A surface that mixes greasy side chains with exposed backbone poses a chemical problem: a binder must cover the nonpolar parts without leaving buried amides and carbonyls short of hydrogen bonds. Here that surface belonged to an Aeromonas phage tail assembly protein, and the binder was a nanobody.

Target sequence: MEQPSITLTTPIQRGEQVYTELTLTKPAKVAQLRGINTVELLNLNVDALIKFIPRVSTPSLTEQEVGNLDPADLLQAGMVIIGFFIKPEVAFLPA

Starting nanobody: EVQLVESGGGLVQAGGSLRLSCVASGITYKLFRMAWYRQPPGNERDWVATIDDDSTYYADSVKGRFTVSRDNAKNTLYLQMNSLEPEDTATYYCWDFVSQIWGQGTLVTVSS

Co-folded model of the target and the binder:
Amino acid sequence: MEQPSITLTTPIQRGEQVYTELTLTKPAKVAQLRGINTVELLNLNVDALIKFIPRVSTPSLTEQEVGNLDPADLLQAGMVIIGFFIKPEVAFLPA
Amino acid sequence: EVQLVESGGGLVQAGGSLRLSCVASGITYKLFRMAWYRQPPGNERDWVATIDDDSTYYADSVKGRFTVSRDNAKNTLYLQMNSLEPEDTATYYCWDFVSQIWGQGTLVTVSS
């Protein structure tokens, strides 16, 4: 099973380690959503994303690291996350 | 910039087959969820099929006749359409969930 991933515009540095890719894993348990306003998450609210991405990312980011992401990377990660909650059969009419 | 380009449409008689392709370029992420939609003349765009990871999903009207697949090495989405019916006549659009981008469409006309 291949997990969705994003190539980061601005890599994350942790000392000598440089992460250029962020992998996102679908939450398996409702407990992973505790304290998250799911309406705000589905609307790509930045604060909700900052709280939630650490719970589902590899490497597991800190909230500060999420807050320092390039905004385009954050929004792409947000779209992947929305996909975890929207069934593939649901028709979308974006416009 | 993400771009999606569909091809493979054309005129075919009922009962025939076509294979549509959609090539994605400008991708900065692994392709995740992609779909085919179609717009019959004078009507709204309808969902046809989705590929999500290794799973595939189909509208009831095309189950058993259409197969969606993907070649991630080529960033290409395919739609194999068999047993075509006049009701399948439409412009077929490729769509990528993450980028929210549509292709320009490829016209499929099924004559009786």

All structures and outcomes came from prediction, and none from experiment. Numbering runs sequentially along each chain, with no antibody scheme. Every replacement was in the binder, and the residues it contacted belong to the target. Each mutant was built on and compared with the best design so far, called the reference.

The first mutant was F97V+Q100V, in CDR3. F97 had packed against the target's M79, I82, G83 and F92, and Q100 against M79. The change seemed to hurt predicted binding. No reliable complex emerged, perhaps because two short valines could not cover this nonpolar patch.

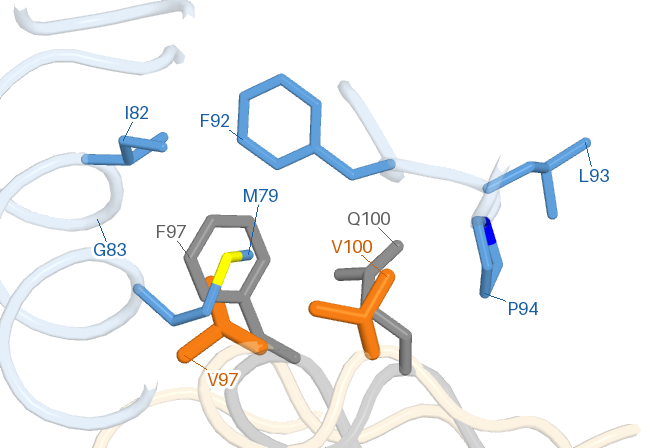
F97V+Q100V near target M79, I82, G83 and F92, with old side chains gray, new ones orange and target residues blue. Dashes in these pictures mark polar contacts in a single prediction; the text goes by what most predictions agree on, which may be fewer bonds.

In CDR2 came D53S+D54Y. D53 had hydrogen-bonded to the backbone of E2, while D54 only grazed M1. With both replaced, the binder was predicted to grip far more tightly, and this became the reference. S53 kept the backbone bond, and Y54 lay against K26 and F84. Both the new ring and the removal of negative charge near E2 may have contributed.

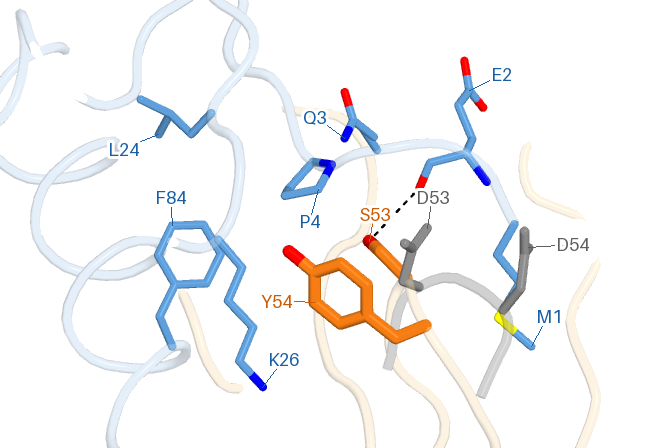
D53S+D54Y near target E2, K26 and F84, with the old binder laid onto the new pose.

K30S+F97Y altered a CDR1 lysine that formed salt bridges with E2 and E21, and the phenylalanine on the nonpolar patch. Binding would probably be about unchanged, so the reference stayed. S30 held the backbone of S5 without the salt bridges, and Y97 traded packing on I82 and F92 for bonds to the M79 and G83 backbone. Gains and losses may have cancelled.

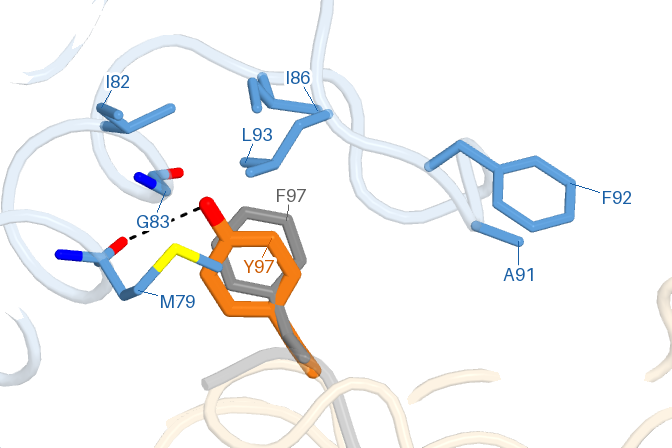
F97Y near target M79, I82, G83 and F92.

S53M replaced the serine bonded to the E2 backbone. It impaired modelled binding and was dropped. Methionine packed along E2, Q3 and P4 but gave up the hydrogen bond, apparently a poor exchange beside this polar stretch.

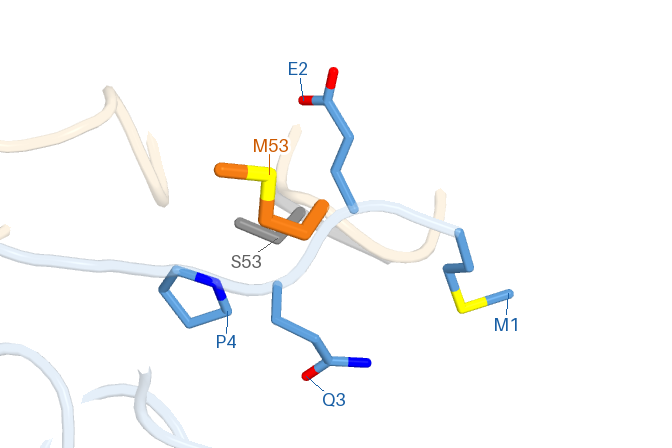
S53M beside target E2, Q3 and P4.

In T28I+D52Y, the threonine had paired with the T7 backbone and hydrogen-bonded to Q76, whereas D52 scarcely reached M1. The pair seemed to hurt predicted binding badly. No dependable pose remained, so a lost hydroxyl at 28 could not be separated from crowding at 52.

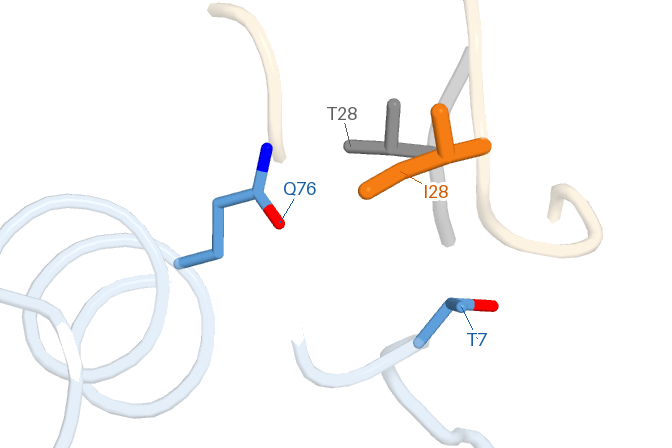
T28I near target T7 and Q76, with the mutant laid onto the earlier pose.

F97W changed only the ring resting on M79, I82, G83 and F92. The binder was then expected to hold more tightly, and it became the reference. Tryptophan contacted I86 in place of F92 and hydrogen-bonded to the M79 backbone. An indole probably suited the site by combining a broad nonpolar face with an NH donor.

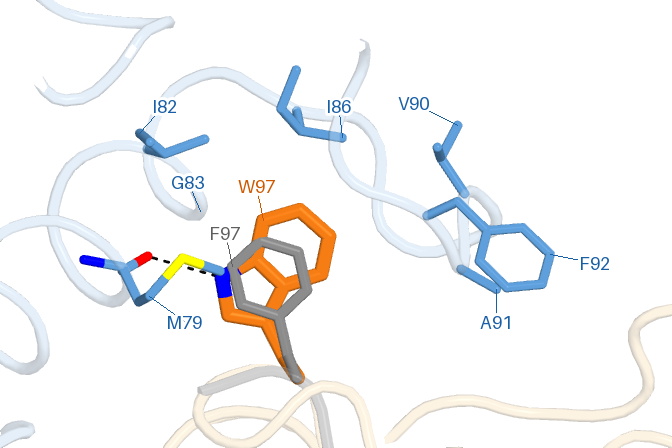
F97W among target M79, I82, G83, I86 and F92.

Next door, V98Y enlarged a valine that packed on Q76. Binding would probably be compromised, and the valine stayed. Tyrosine added M79, but the binder's T28 lost bonds to T7 and Q76, and its Y29 left I6. The ring may have pushed CDR1 out of place.

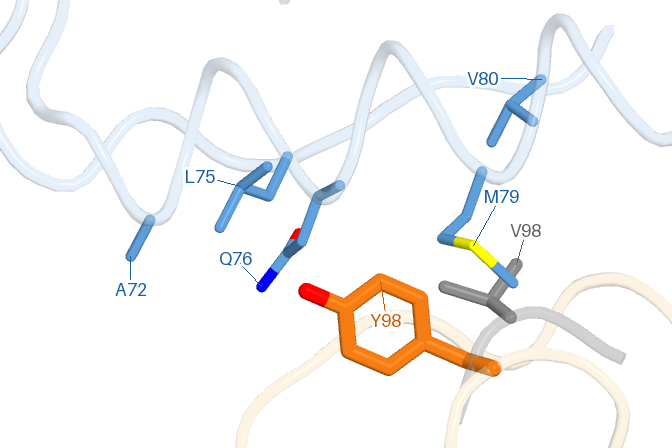
V98Y near target Q76, M79 and V80.

S53L again replaced the serine that bonded to the E2 backbone. It severely impaired modelled binding. Like methionine, leucine packed on E2, Q3 and P4 without that bond, and the binder's Y54 also lost K26. Nonpolar bulk here seemed to disturb its neighbour.

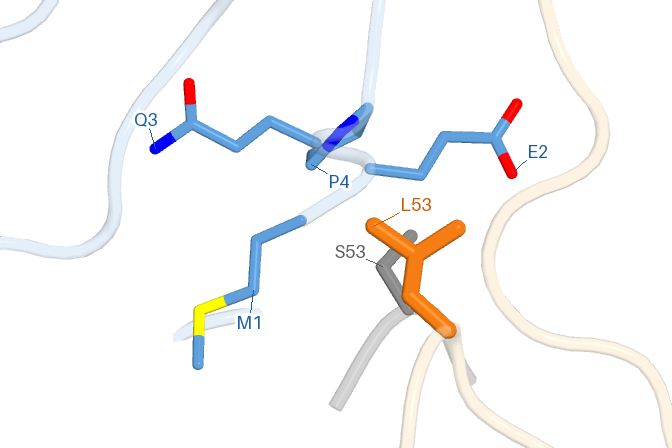
S53L beside target E2, Q3 and P4.

Y29L+Y57R removed one tyrosine from I6 and Q76 and another from P88. The change seemed to weaken predicted binding and was not kept. Both new residues retained that packing, and R57 added a salt bridge to E89, so the contacts did not explain the decline.

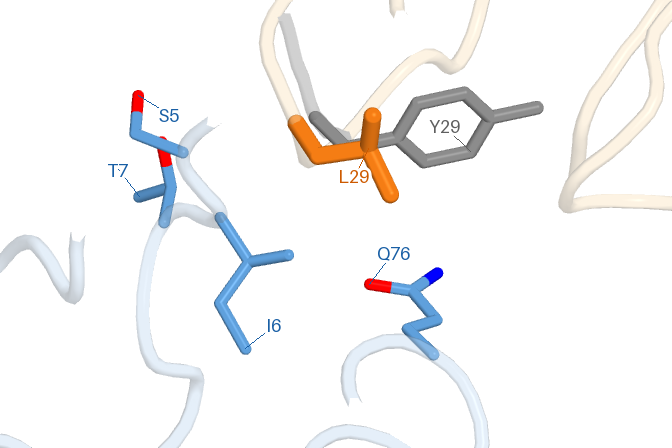
Y29L near target I6 and Q76.

T28Q+S53N changed the threonine bonded to T7 and Q76 and the serine bonded to E2. The binder was expected to grip about as tightly as the reference, which was retained. Q28 lost Q76, but both backbone bonds survived and N53 touched P4. Modest polar side chains were apparently tolerated at 53.

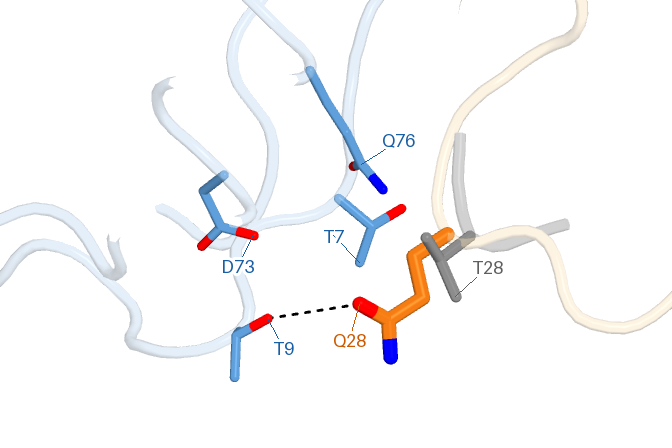
T28Q near target T7 and Q76.

R33F removed a CDR1 arginine that bonded to the backbone of G83 and I86 and packed on G83 and P88. Binding would probably suffer, so arginine stayed. Phenylalanine only brushed G83 and I86, and likely fell short because it had no donor for their carbonyls.

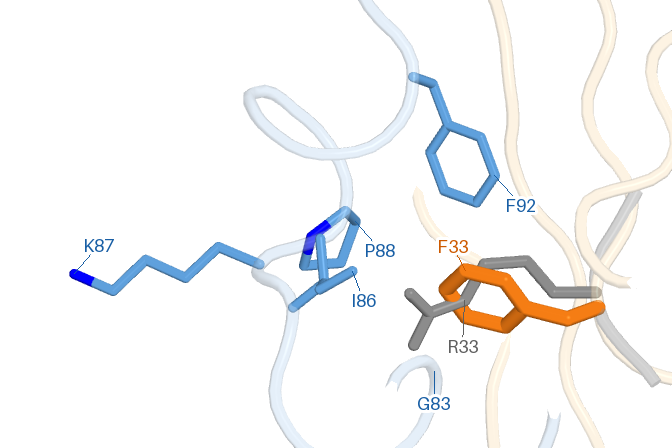
R33F near target G83, I86 and P88.

F32V+W95Y shrank two aromatics: F32 had covered P4, V80, G83 and F84, and W95 had packed on A91. The pair improved modelled binding and became the reference. V32 made little contact, but Y95 kept A91 and bonded to the F92 backbone. The binder's L31 gained E2 and Q3, and its R33 reached the K87 backbone, though its S53 lost the E2 bond. The interface may have resettled, and neither replacement could be credited alone.

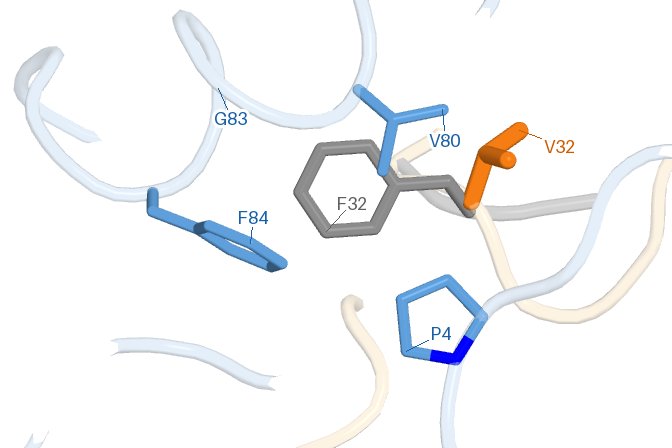
F32V near target P4, V80, G83 and F84.

T50N altered a CDR2 threonine that both packed on P88 and bonded to its backbone. It seemed to hurt predicted binding greatly. No trustworthy complex was found, suggesting that polarity was not enough and threonine's compact, branched shape mattered.

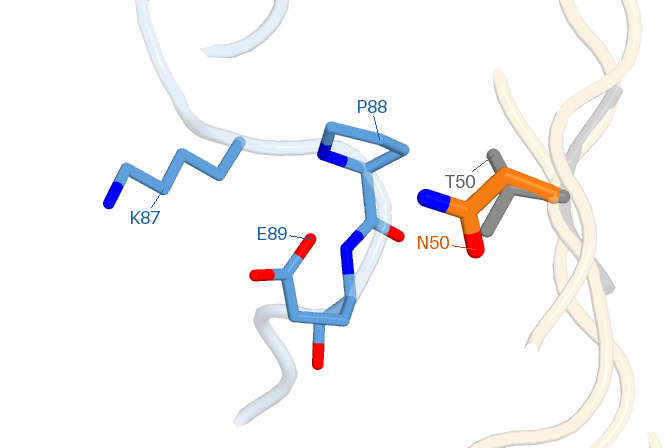
T50N near target P88 and E89, with the mutant laid onto the earlier pose.

T50K+Y95V removed the same contact with P88, along with the tyrosine on A91 and F92. The binder was predicted to hold far more loosely. Again the pose was unresolved, consistent with a tight fit at 50, although losing the tyrosine could also have mattered.

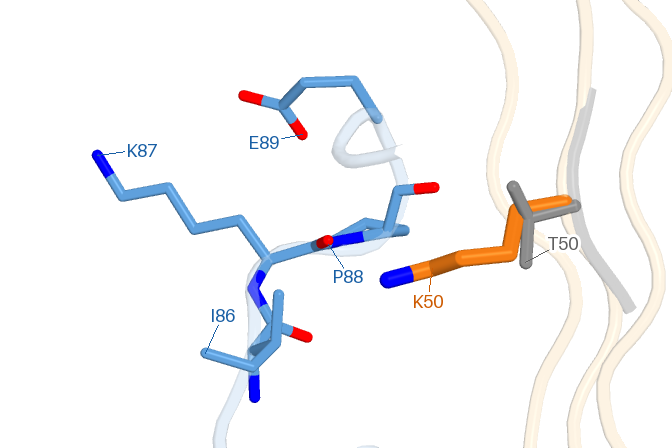
T50K near target K87, P88 and E89, with the mutant laid onto the earlier pose.

Before R33Y+Y54D, the arginine bonded to the backbone of G83, I86, K87 and V90, while Y54 packed on K26 and F84 and bonded to Q3 and the K26 backbone. Binding would probably be badly compromised. Y33 kept bonds only to G83 and I86, and D54 made no lasting contact, so both sites plausibly contributed.

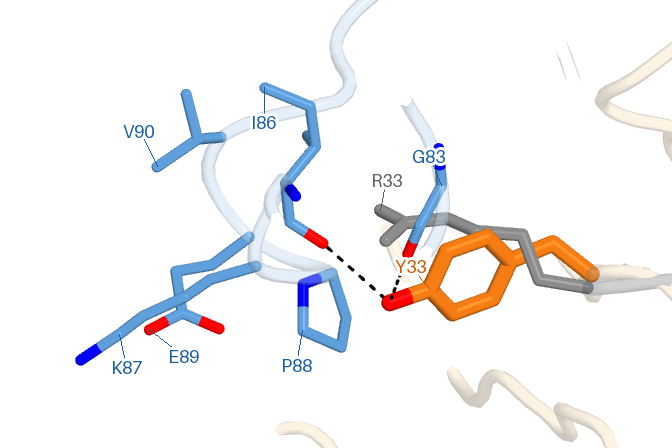
R33Y near target G83, I86, K87 and V90.

S53A+Y54V changed a serine that now only skimmed E2, Q3 and P4, and the tyrosine on K26 and F84. It impaired modelled binding and was discarded. Alanine touched as little as serine had, while valine merely grazed E2, making the lost ring the likelier cause.

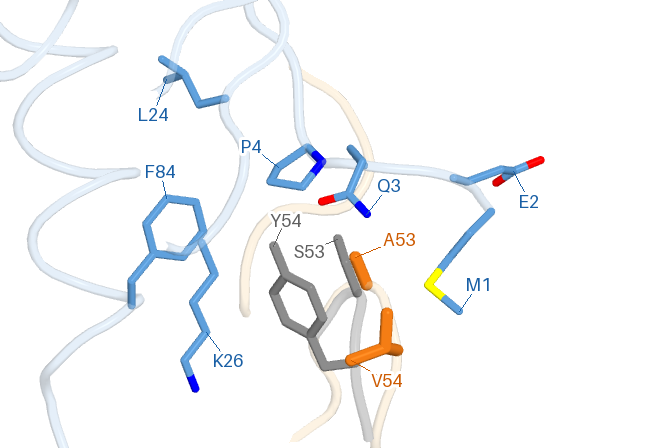
S53A+Y54V near target E2, Q3, K26 and F84.

Y29L, this time alone, replaced the ring on I6 and Q76. It seemed to hurt predicted binding greatly. Leucine made no stable contact, and the binder's T28 lost its backbone pairing with T7. The tyrosine may have helped seat CDR1, and its loss may also have explained the earlier decline with Y29L+Y57R.

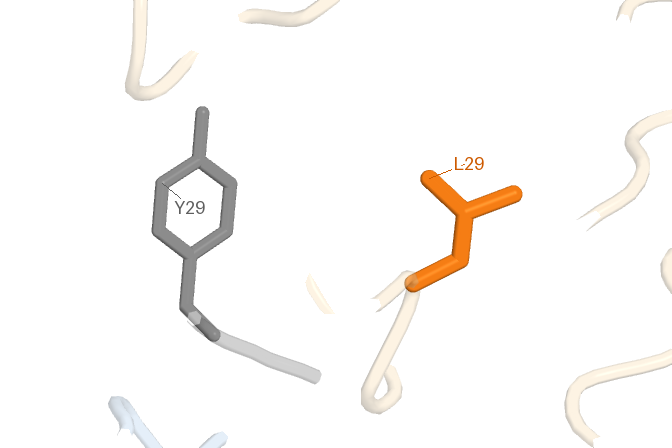
Y29L with the old binder laid onto the new pose and no target residue near enough to draw.

T28P+W97L changed the residue paired with the T7 backbone and the tryptophan spanning M79, I82, G83, I86, V90 and F92. The binder was expected to grip far more loosely, and the reference stood. No credible pose formed. Proline lacks a backbone NH and leucine lacks the indole's breadth and donor, so either could have been responsible.

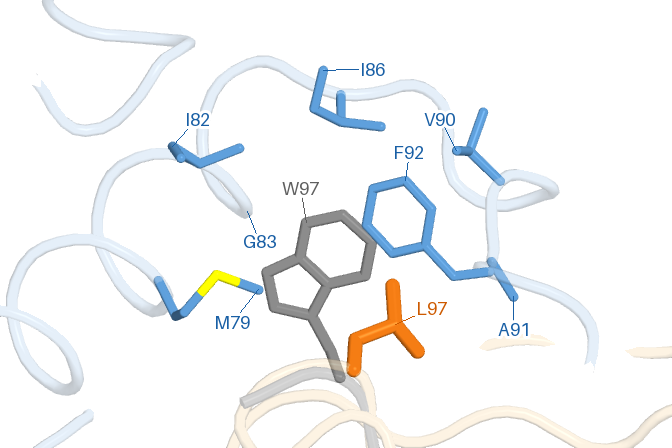
W97L near target M79, I82, I86 and F92, with the mutant laid onto the earlier pose.

The best design therefore carried F32V+D53S+D54Y+W95Y+F97W. It was predicted to bind far better than the start, with a confidently modelled interface.

Final nanobody: EVQLVESGGGLVQAGGSLRLSCVASGITYKLVRMAWYRQPPGNERDWVATIDSYSTYYADSVKGRFTVSRDNAKNTLYLQMNSLEPEDTATYYCYDWVSQIWGQGTLVTVSS

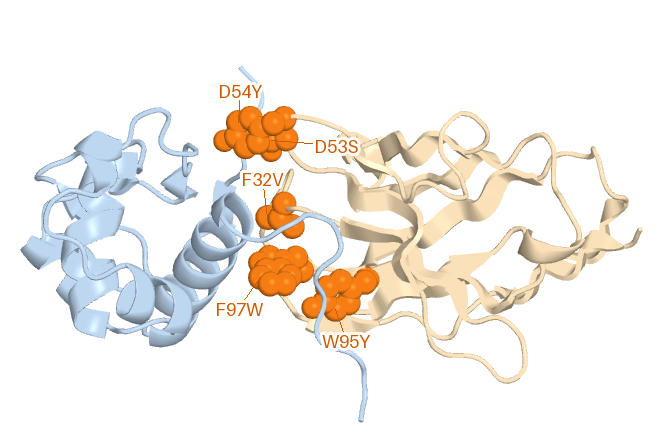
The final complex, with the target pale blue, the binder pale orange and side chains that differ from the start as orange spheres.

For this target, the predictions favored aromatics that also hydrogen-bond: binder W97 on the patch around target M79 and I82, Y54 on K26 and F84, and Y95 at A91 and F92, although the last two arrived in paired replacements. They favored keeping arginine at 33 and threonine at 50 to meet the exposed target backbone around P88. In CDR1, they favored tyrosine at 29 and intact backbone pairing with target S5 and T7. Binder framework residues Y37, R45, W47 and W102 covered the target from P88 to P94.

The predictions disfavored nonpolar bulk at binder position 53, tyrosine in place of valine at 98, and aromatics in place of R33. Mutants that put aliphatic side chains at 29, 54 or 97 also fared worse. Extra contacts did not reliably help, especially when they came at the expense of a bond to the target's backbone.